Q: The target is Ribonuclease VapC from Actinomycetes: MIALDASVLIAVLRSADPHHDAALGVFERDDEFVAHTLTLAEVLTGAVRTGQDQELVDLFTRLGIQELGRLENEALRLARLRAETPLKLPDCCVLLAAESQLAALATFDARLAATAAGRGVSVIGG

The starting nanobody, numbered sequentially, is: DVQLVESGGGLVHPGGSLRLSCAASGRTLYLFALGWFRQAPGKDREFVAAIWWTSGSTYYADSVQGRFTISRDNDKNSVYLQMNSLKPEDTAVYYCAAIEFGMDLYDPDDYEYWGRGTQVTVSS

Predicted starting complex, target first:
């Protein structure tokens, strides 16, 4: 199982992104994909503004991305991650998704990658 | 990465019909919408219609709504523009083009890949 950061989702959607080929490689793995609700909301915001939101939701389904629903004590668990790491709350949501699902974490954000690795989470990308 | 080849243009009388085809290739087609633009002599390129490859959602310019139908065939990797009730003002070179998510479907400058175009002439 692979928990997805917004940087991976953005990169796969943009052929000009320097990480585009690496992002395609993440989705070519024979694995399951999960993303936190807020991570998906970040990526979907632009599509809503351009009227492409349903098209992007359908693409997420095509890619096999499942939305991670609300977790037990999620507010407290996010607060602990925010307090104990240098991460801002959006990245804490990604890390929580990876830790709660015992998943690898896919990201191109160096700070999130380093923080996740320091907590014993397998990182894809970097 | 995406390659587009148009066909089906020609000369037709007013009130007639034509069907344009766009053969698309590329492993990442599912990431794109395919659209049709047209350019009449002395005018800017204008949006005609678009379809998202994965969702199948369709979009039309007001000037062609109800007369033109865009569709796709996943097995043949092709997009079609059925043009009915053709008028002399529909005379133009028609281009197939591809665009990524988050870009302006109606702006030709946002389309990354283009075909060579096919001439449609509506004349008596």
């Amino acid at each position: 199982m692979i928990a997805l950061d917004a940087s991976v989702l953005i990169a796969v959607l943009r052929s000009a992104d320097p990480h585009h080929d690496a992002a395609l490689g993440v989705f070519e793995r024979d694995d399951e994909f999960v993303a936190h609700t807020l991570t998906l909301a970040e990526v979907l915001t632009g599509a809503v503004r351009t009227g492409q939101d349903q098209e992007l939701v359908d693409l997420f389904t095509r890619l096999g991305i499942q939305e991670l629903g609300r977790l037990e004590n999620e507010a407290l668990r996010l607060a602990r991650l925010r307090a104990e790491t240098p991460l801002k709350l959006p990245d804490c949501c990604v890390l929580l998704a990876a830790e709660s699902q015992l998943a690898a974490l896919a990201t191109f954000d160096a700070r999130l990658a380093a923080t996740a690795a320091g907590r014993g989470v397998s990182v894809i990308g970097g | 990465d995406v390659q587009l080849v148009e066909s089906g243009g020609g000369l037709v009388h007013p009130g007639g019909s034509l069907r344009l085809s766009c053969a698309a290739s590329g492993r990442t087609l599912y990431l794109f919408a395919l659209g049709w633009f047209r350019q009449a002599p002395g005018k800017d390129r204008e949006f005609v219609a678009a379809i998202w490859w994965t969702s199948g959602s369709t979009y039309y310019a007001d000037s062609v709504q109800g007369r033109f139908t865009i569709s796709r065939d996943n097995d043949k990797n092709s997009v079609y523009l059925q043009m009915n009730s053709l008028k002399p003002e529909d005379t133009a070179v028609y281009y197939c083009a591809a665009i990524e998510f988050g870009m302006d479907l109606y702006d030709p400058d946002d389309y990354e890949y283009w075909g060579r175009g096919t001439q449609v002439t509506v004349s008596s």

A: All structures and binding effects here are computed, and none is measured.

Q: In the binder's CDR3, Glu100 forms a salt bridge with target Arg14 and hydrogen bonds with target Ser15, while Gly102's backbone bonds to target Gln52. Should I worry that p.Glu100Asp + p.Gly102Glu might wreck binding?

A: Yes, binding is predicted to worsen greatly, and no reliable pose emerges. The shorter aspartate may fall short of its partners, or the added charge at 102 may be unwelcome.

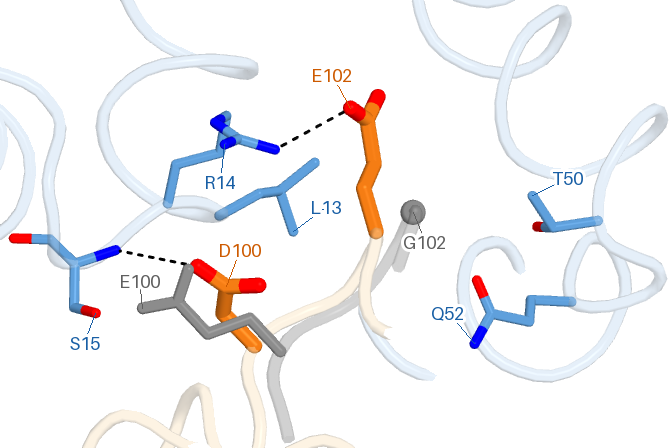
Close-up of p.Glu100Asp + p.Gly102Glu near target Arg14, Ser15 and Gln52, with old side chains gray, new ones orange and target residues blue. Throughout, dashed lines are the polar contacts of just the one model drawn; the text follows the consensus of the predictions, so the two can differ.

Q: Binder Tyr59, in CDR2, hydrogen-bonds to target Glu55, and Gly102 to target Gln52. Does p.Tyr59Gly + p.Gly102Ala lose or gain affinity against the starting design?

A: It loses a great deal of predicted affinity, with no dependable placement. Glycine cannot supply tyrosine's side-chain bond, though alanine may share the blame.

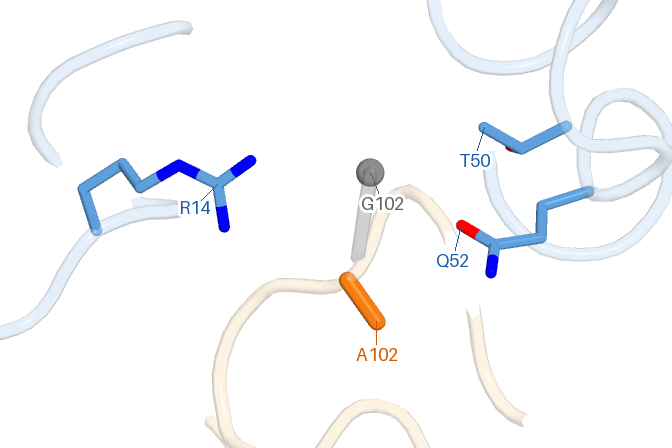
Close-up of p.Gly102Ala, laid onto the earlier design's pose, with target Arg14, Thr50 and Gln52.

Q: Binder Leu31, in CDR1, rests on target Leu59, Glu100 holds target Arg14 and Ser15, and Met103's backbone bonds to target Gln52. Is p.Leu31Val + p.Glu100Asn + p.Met103Arg an improvement or a regression?

A: A large predicted regression, without a trustworthy pose. Valine offers less hydrophobic reach and asparagine drops the negative charge, but the three swaps cannot be separated.

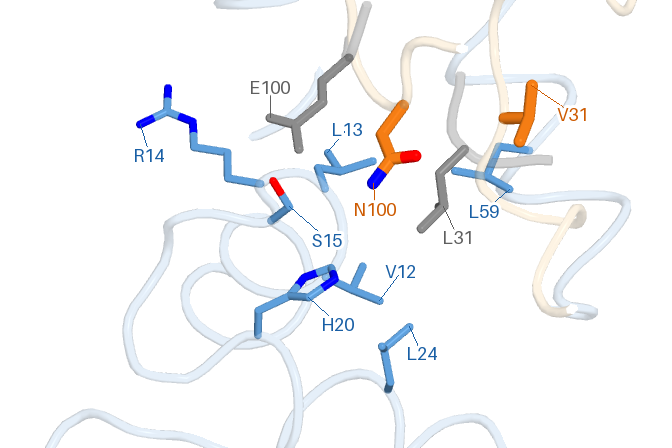
Close-up of p.Glu100Asn + p.Leu31Val with target Arg14, Ser15 and Leu59.

Q: Binder Thr28 lies against target Leu24, and Gly102 bonds to target Gln52. What's the verdict on p.Thr28Val + p.Gly102Asn?

A: Unfavorable: much weaker modelled binding and an uncertain pose. Valine resembles threonine in shape, so suspicion leans toward the polar asparagine.

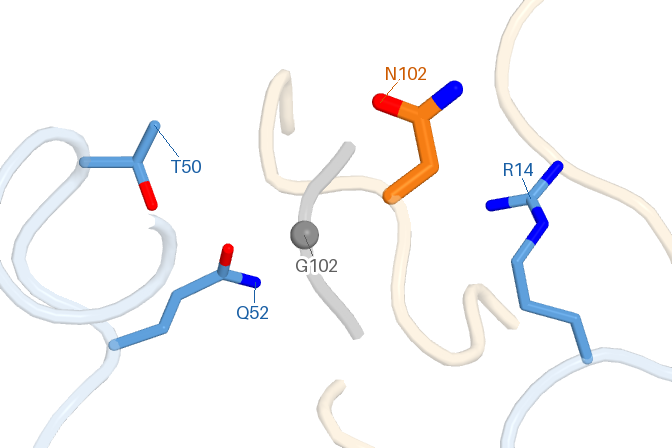
Close-up of p.Gly102Asn with target Arg14, Thr50 and Gln52.

Q: Binder Tyr30 contacts target Leu59 and Arg62, Ser57 hydrogen-bonds to target Glu55, and Glu100 holds target Arg14 and Ser15. If I introduce p.Tyr30Phe + p.Ser57Asp + p.Glu100Gly, does binding go down?

A: Yes, it is predicted to drop sharply, leaving no credible complex. Aspartate could repel target Glu55, and glycine removes the side-chain bonds at 100.

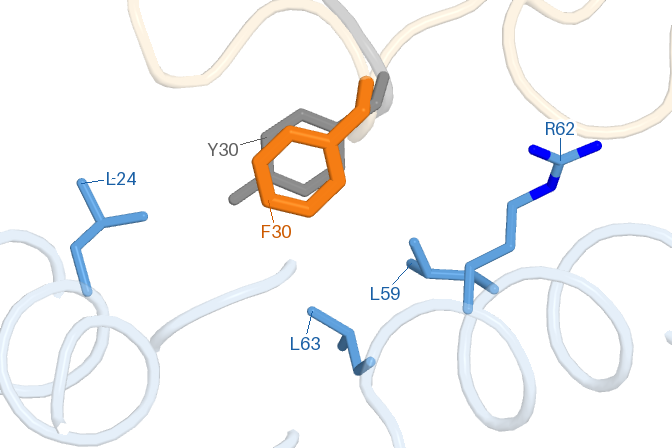
Close-up of p.Tyr30Phe with target Leu59, Arg62 and Leu63.

Q: Binder Ser55 touches target Glu55 and Asp58. Binder Phe101 sits against target Glu55, Leu56 and Leu59, its backbone bonding to target Arg14. What is the expected outcome of p.Ser55His + p.Phe101Leu?

A: Probably much diminished binding, with no settled pose. Leucine may cover the target helix less well than a ring, or histidine may crowd serine's spot.

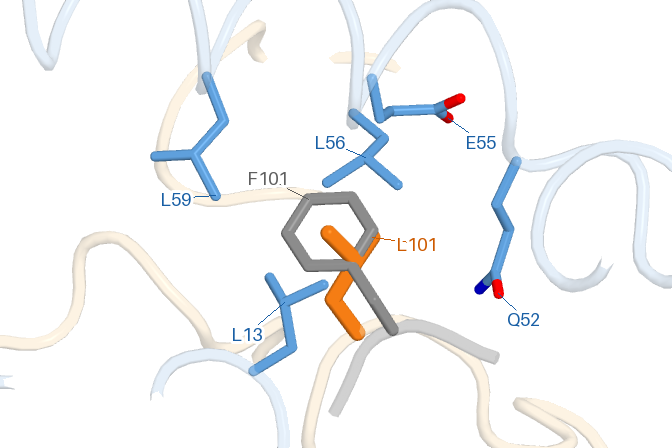
Close-up of p.Phe101Leu with target Glu55, Leu56 and Leu59.

Q: Binder Tyr30 and Phe101 both lean on target Leu59, and Thr54 on target Asp58. Is p.Tyr30Trp + p.Thr54Asn + p.Phe101Trp cause for worry?

A: Yes, predicted binding is far worse, and the nanobody cannot be placed reliably. Two tryptophans may be too bulky for this stretch of helix. The starting design remains the best design so far.

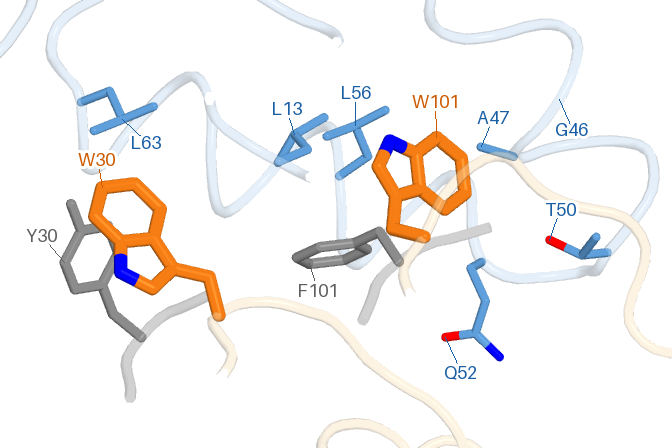
Close-up of p.Phe101Trp + p.Tyr30Trp with target Leu13, Leu56 and Leu63.

Q: Binder Phe32, in CDR1, has no steady target contact, and Met103 bonds to target Gln52 through its backbone. Does p.Phe32Tyr + p.Met103Lys lose or gain affinity?

A: It gains predicted affinity, and both swaps carry forward. Tyr32 only grazes target Ser15, and Lys103 keeps the backbone bond, so the contacts don't explain the gain.

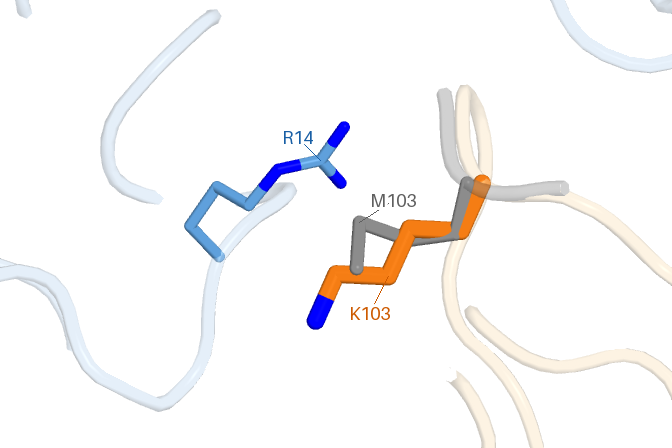
Close-up of p.Met103Lys with target Arg14.

Q: Binder Tyr32 now grazes target Ser15, Thr54 touches target Asp58 and Arg62, and Glu100 still holds target Arg14 and Ser15. Is p.Tyr32Asn + p.Thr54Ile + p.Glu100Tyr an improvement or a regression over the best design so far?

A: A large predicted regression, with no convincing pose. Tyrosine probably cannot reproduce glutamate's hydrogen bonds, although the other swaps may also hurt.

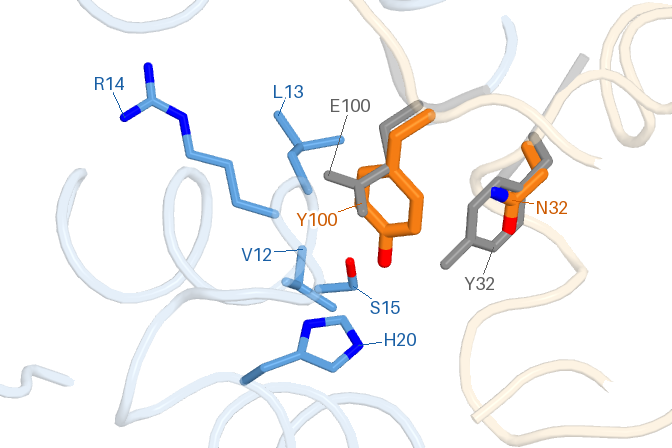
Close-up of p.Glu100Tyr + p.Tyr32Asn with target Arg14, Ser15 and His20.

Q: Binder Tyr30 contacts target Leu59, Arg62 and Leu63, Gly102 has just its backbone bond to target Gln52, and Glu112 hydrogen-bonds to target Ser15. What's the verdict on p.Tyr30Ile + p.Gly102Phe + p.Glu112Leu?

A: Favorable: stronger predicted binding, so all three stay. Phe102 keeps the backbone bond and nestles against target Leu13, Gly46, Ala47 and Leu56. Ile30 retains target Leu59 and Leu63, while Leu112 merely brushes target Ser15.

The ring plausibly fills a hydrophobic hollow that small or polar residues leave unsatisfied, though no variant isolates it. The gain comes even though binder Glu100's salt bridge and Phe101's backbone bond to target Arg14 both disappear.

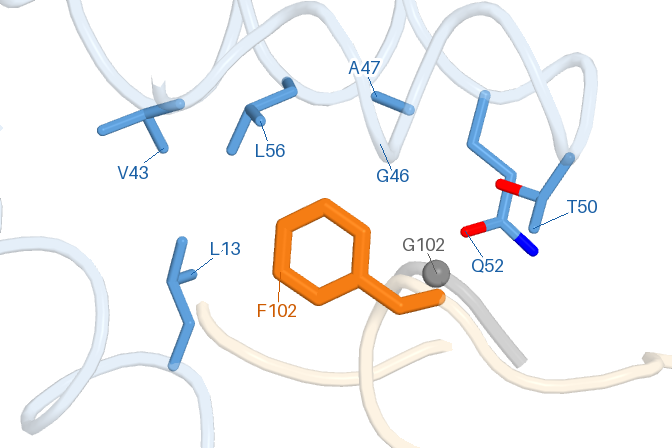
Close-up of p.Gly102Phe with target Leu13, Gly46, Ala47 and Leu56.

Q: Binder Ile30 rests on target Leu59 and Leu63, and binder Tyr59 hydrogen-bonds to target Glu55. With p.Ile30Leu + p.Tyr59Arg, does binding go down?

A: No, it is predicted to go up, making this the best design so far. Binder Arg59 forms a salt bridge with target Glu55 and hydrogen-bonds to the backbone of target Gly51. Leu30 keeps only target Leu59, so the long, positive arginine is the likelier contributor.

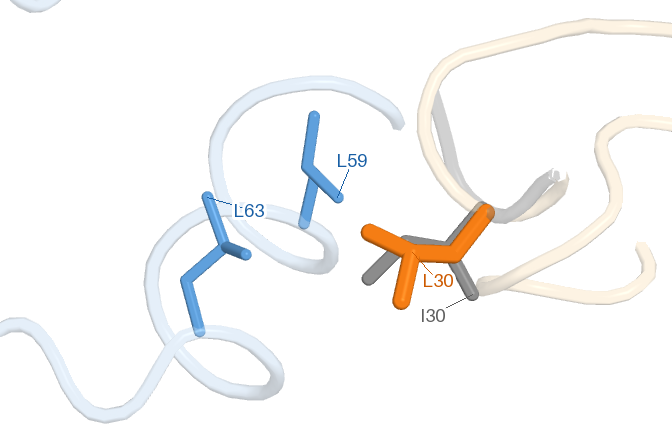
Close-up of p.Ile30Leu with target Leu59 and Leu63.

Q: Binder Leu31 touches target Val12 and Leu59, Phe102 occupies the hollow, and Lys103 bonds to target Gln52 while sitting near the like charge of target Arg14. What should I expect from p.Leu31Glu + p.Phe102Leu + p.Lys103Arg?

A: Probably much diminished binding. Glu31 trades its hydrophobic contacts for a hydrogen bond to target His20. Leu102 keeps target Gly46 and Ala47 but loses Leu13 and Leu56, and Arg103 keeps both the bond and the like-charge neighbor. Thinner hydrophobic packing at two positions is the likely cost.

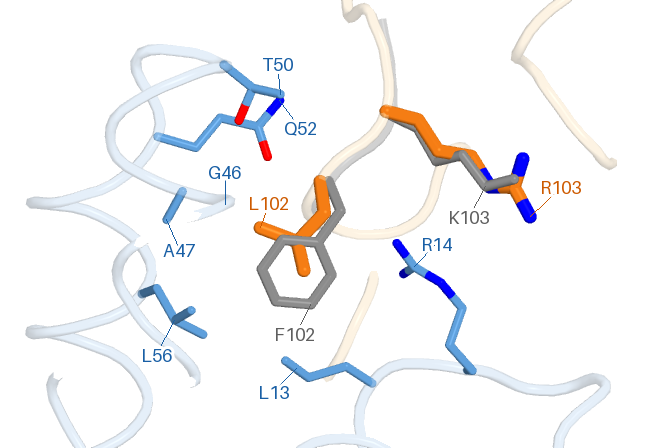
Close-up of p.Phe102Leu + p.Lys103Arg with target Leu13, Arg14, Ala47 and Leu56.

Q: Binder Leu30 touches target Leu59, and Leu31 touches target Val12 and Leu59. Should I worry about p.Leu30Ile + p.Leu31Tyr?

A: No, it is predicted to enhance binding, and both swaps are kept. Ile30 stays on target Leu59, while Tyr31 spans target Val12, Leu24, Leu59 and Leu63. Binder Arg27 and Thr28 leave target Leu24, and Arg27 exchanges a salt bridge to target Glu28 for a hydrogen bond to target His20. The ring's broader hydrophobic coverage probably accounts for the gain.

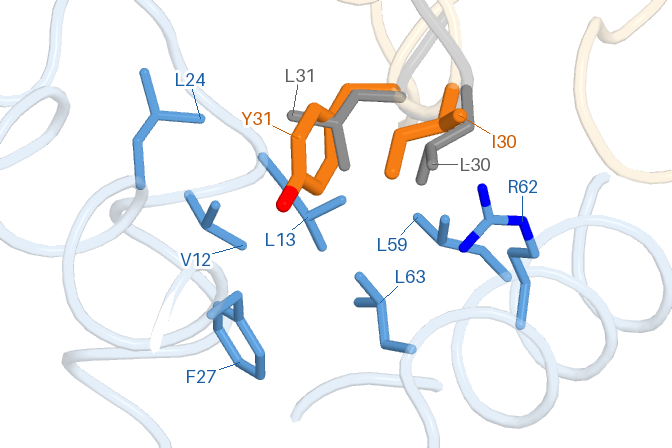
Close-up of p.Leu31Tyr + p.Leu30Ile with target Val12, Leu24, Leu59 and Leu63.

Q: Binder Thr54 lies against target Leu59 and Arg62, and binder Arg59 bonds to target Gly51 and Glu55. Does p.Thr54Tyr + p.Arg59His lose or gain affinity?

A: It loses predicted affinity. Tyr54 contacts target Asp58 and Arg62, leaving Leu59, and His59 only skims target Glu55. Histidine is shorter and mostly uncharged, so losing arginine's bonds is a plausible cause.

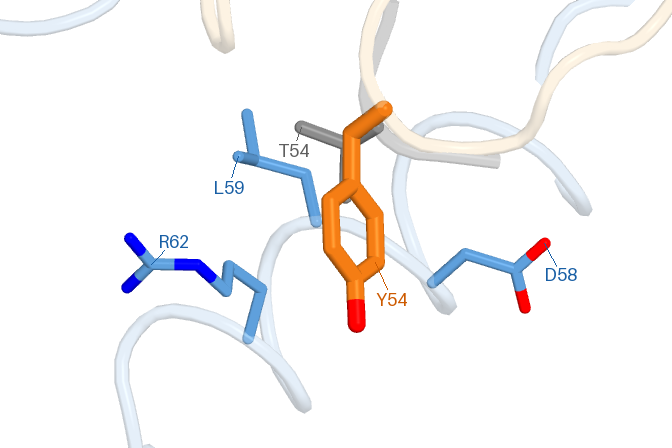
Close-up of p.Thr54Tyr with target Asp58, Leu59 and Arg62.

Q: Binder Trp52 covers target Gln52 and Glu55, Glu100 touches target Arg14 and bonds to Ser15, and Phe101 contacts target Leu13, Gln52, Glu55, Leu56 and Leu59. Is p.Trp52Thr + p.Glu100Phe + p.Phe101His an improvement or a regression?

A: A large predicted regression, with no reliable pose. It shrinks one ring to a small side chain, makes another polar and removes glutamate's bonds, any of which could matter.

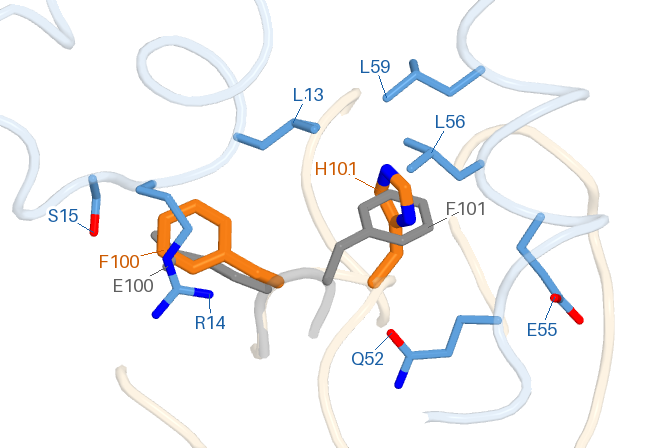
Close-up of p.Phe101His + p.Glu100Phe, laid onto the earlier design's pose, with target Arg14, Ser15, Leu56 and Leu59.

Q: Which design comes out best overall?

A: The one reached with p.Leu30Ile + p.Leu31Tyr, which has a confidently modelled interface and far better predicted binding than the start. Altogether it carries p.Tyr30Ile + p.Leu31Tyr + p.Phe32Tyr + p.Tyr59Arg + p.Gly102Phe + p.Met103Lys + p.Glu112Leu.

Its sequence is: DVQLVESGGGLVHPGGSLRLSCAASGRTLIYYALGWFRQAPGKDREFVAAIWWTSGSTRYADSVQGRFTISRDNDKNSVYLQMNSLKPEDTAVYYCAAIEFFKDLYDPDDYLYWGRGTQVTVSS

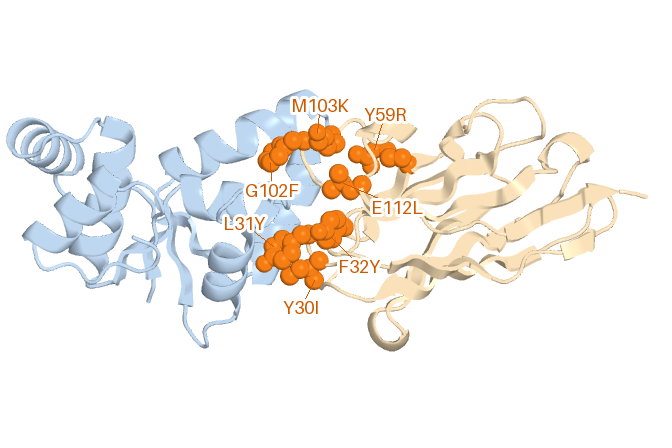
The whole final complex, with the target pale blue, the binder pale orange and side chains that differ from the start as orange spheres.

Q: What does this target want from a binder?

A: The predictions favor aromatic rings on its hydrophobic helix surfaces: binder Phe102 in the hollow by target Leu13, Gly46, Ala47 and Leu56, Phe101 over target Leu56 and Leu59, and Tyr31 between target Val12 and Leu63. Beside them, binder position 30 does well with isoleucine or leucine.

Around target Glu55, they favor a long, positive side chain at binder 59, a small hydrogen-bond donor at 57 and the broad ring of Trp52. Binder Glu100 is worth keeping, apparently for its bonds to target Ser15, as are the backbone bonds from binder 102 and 103 to target Gln52.

They disfavor replacing binder Glu100 or Phe101, putting small or polar side chains at 31 or 102, and adding negative charge near target Glu55. Every variant combines swaps, so each single-position preference remains an inference.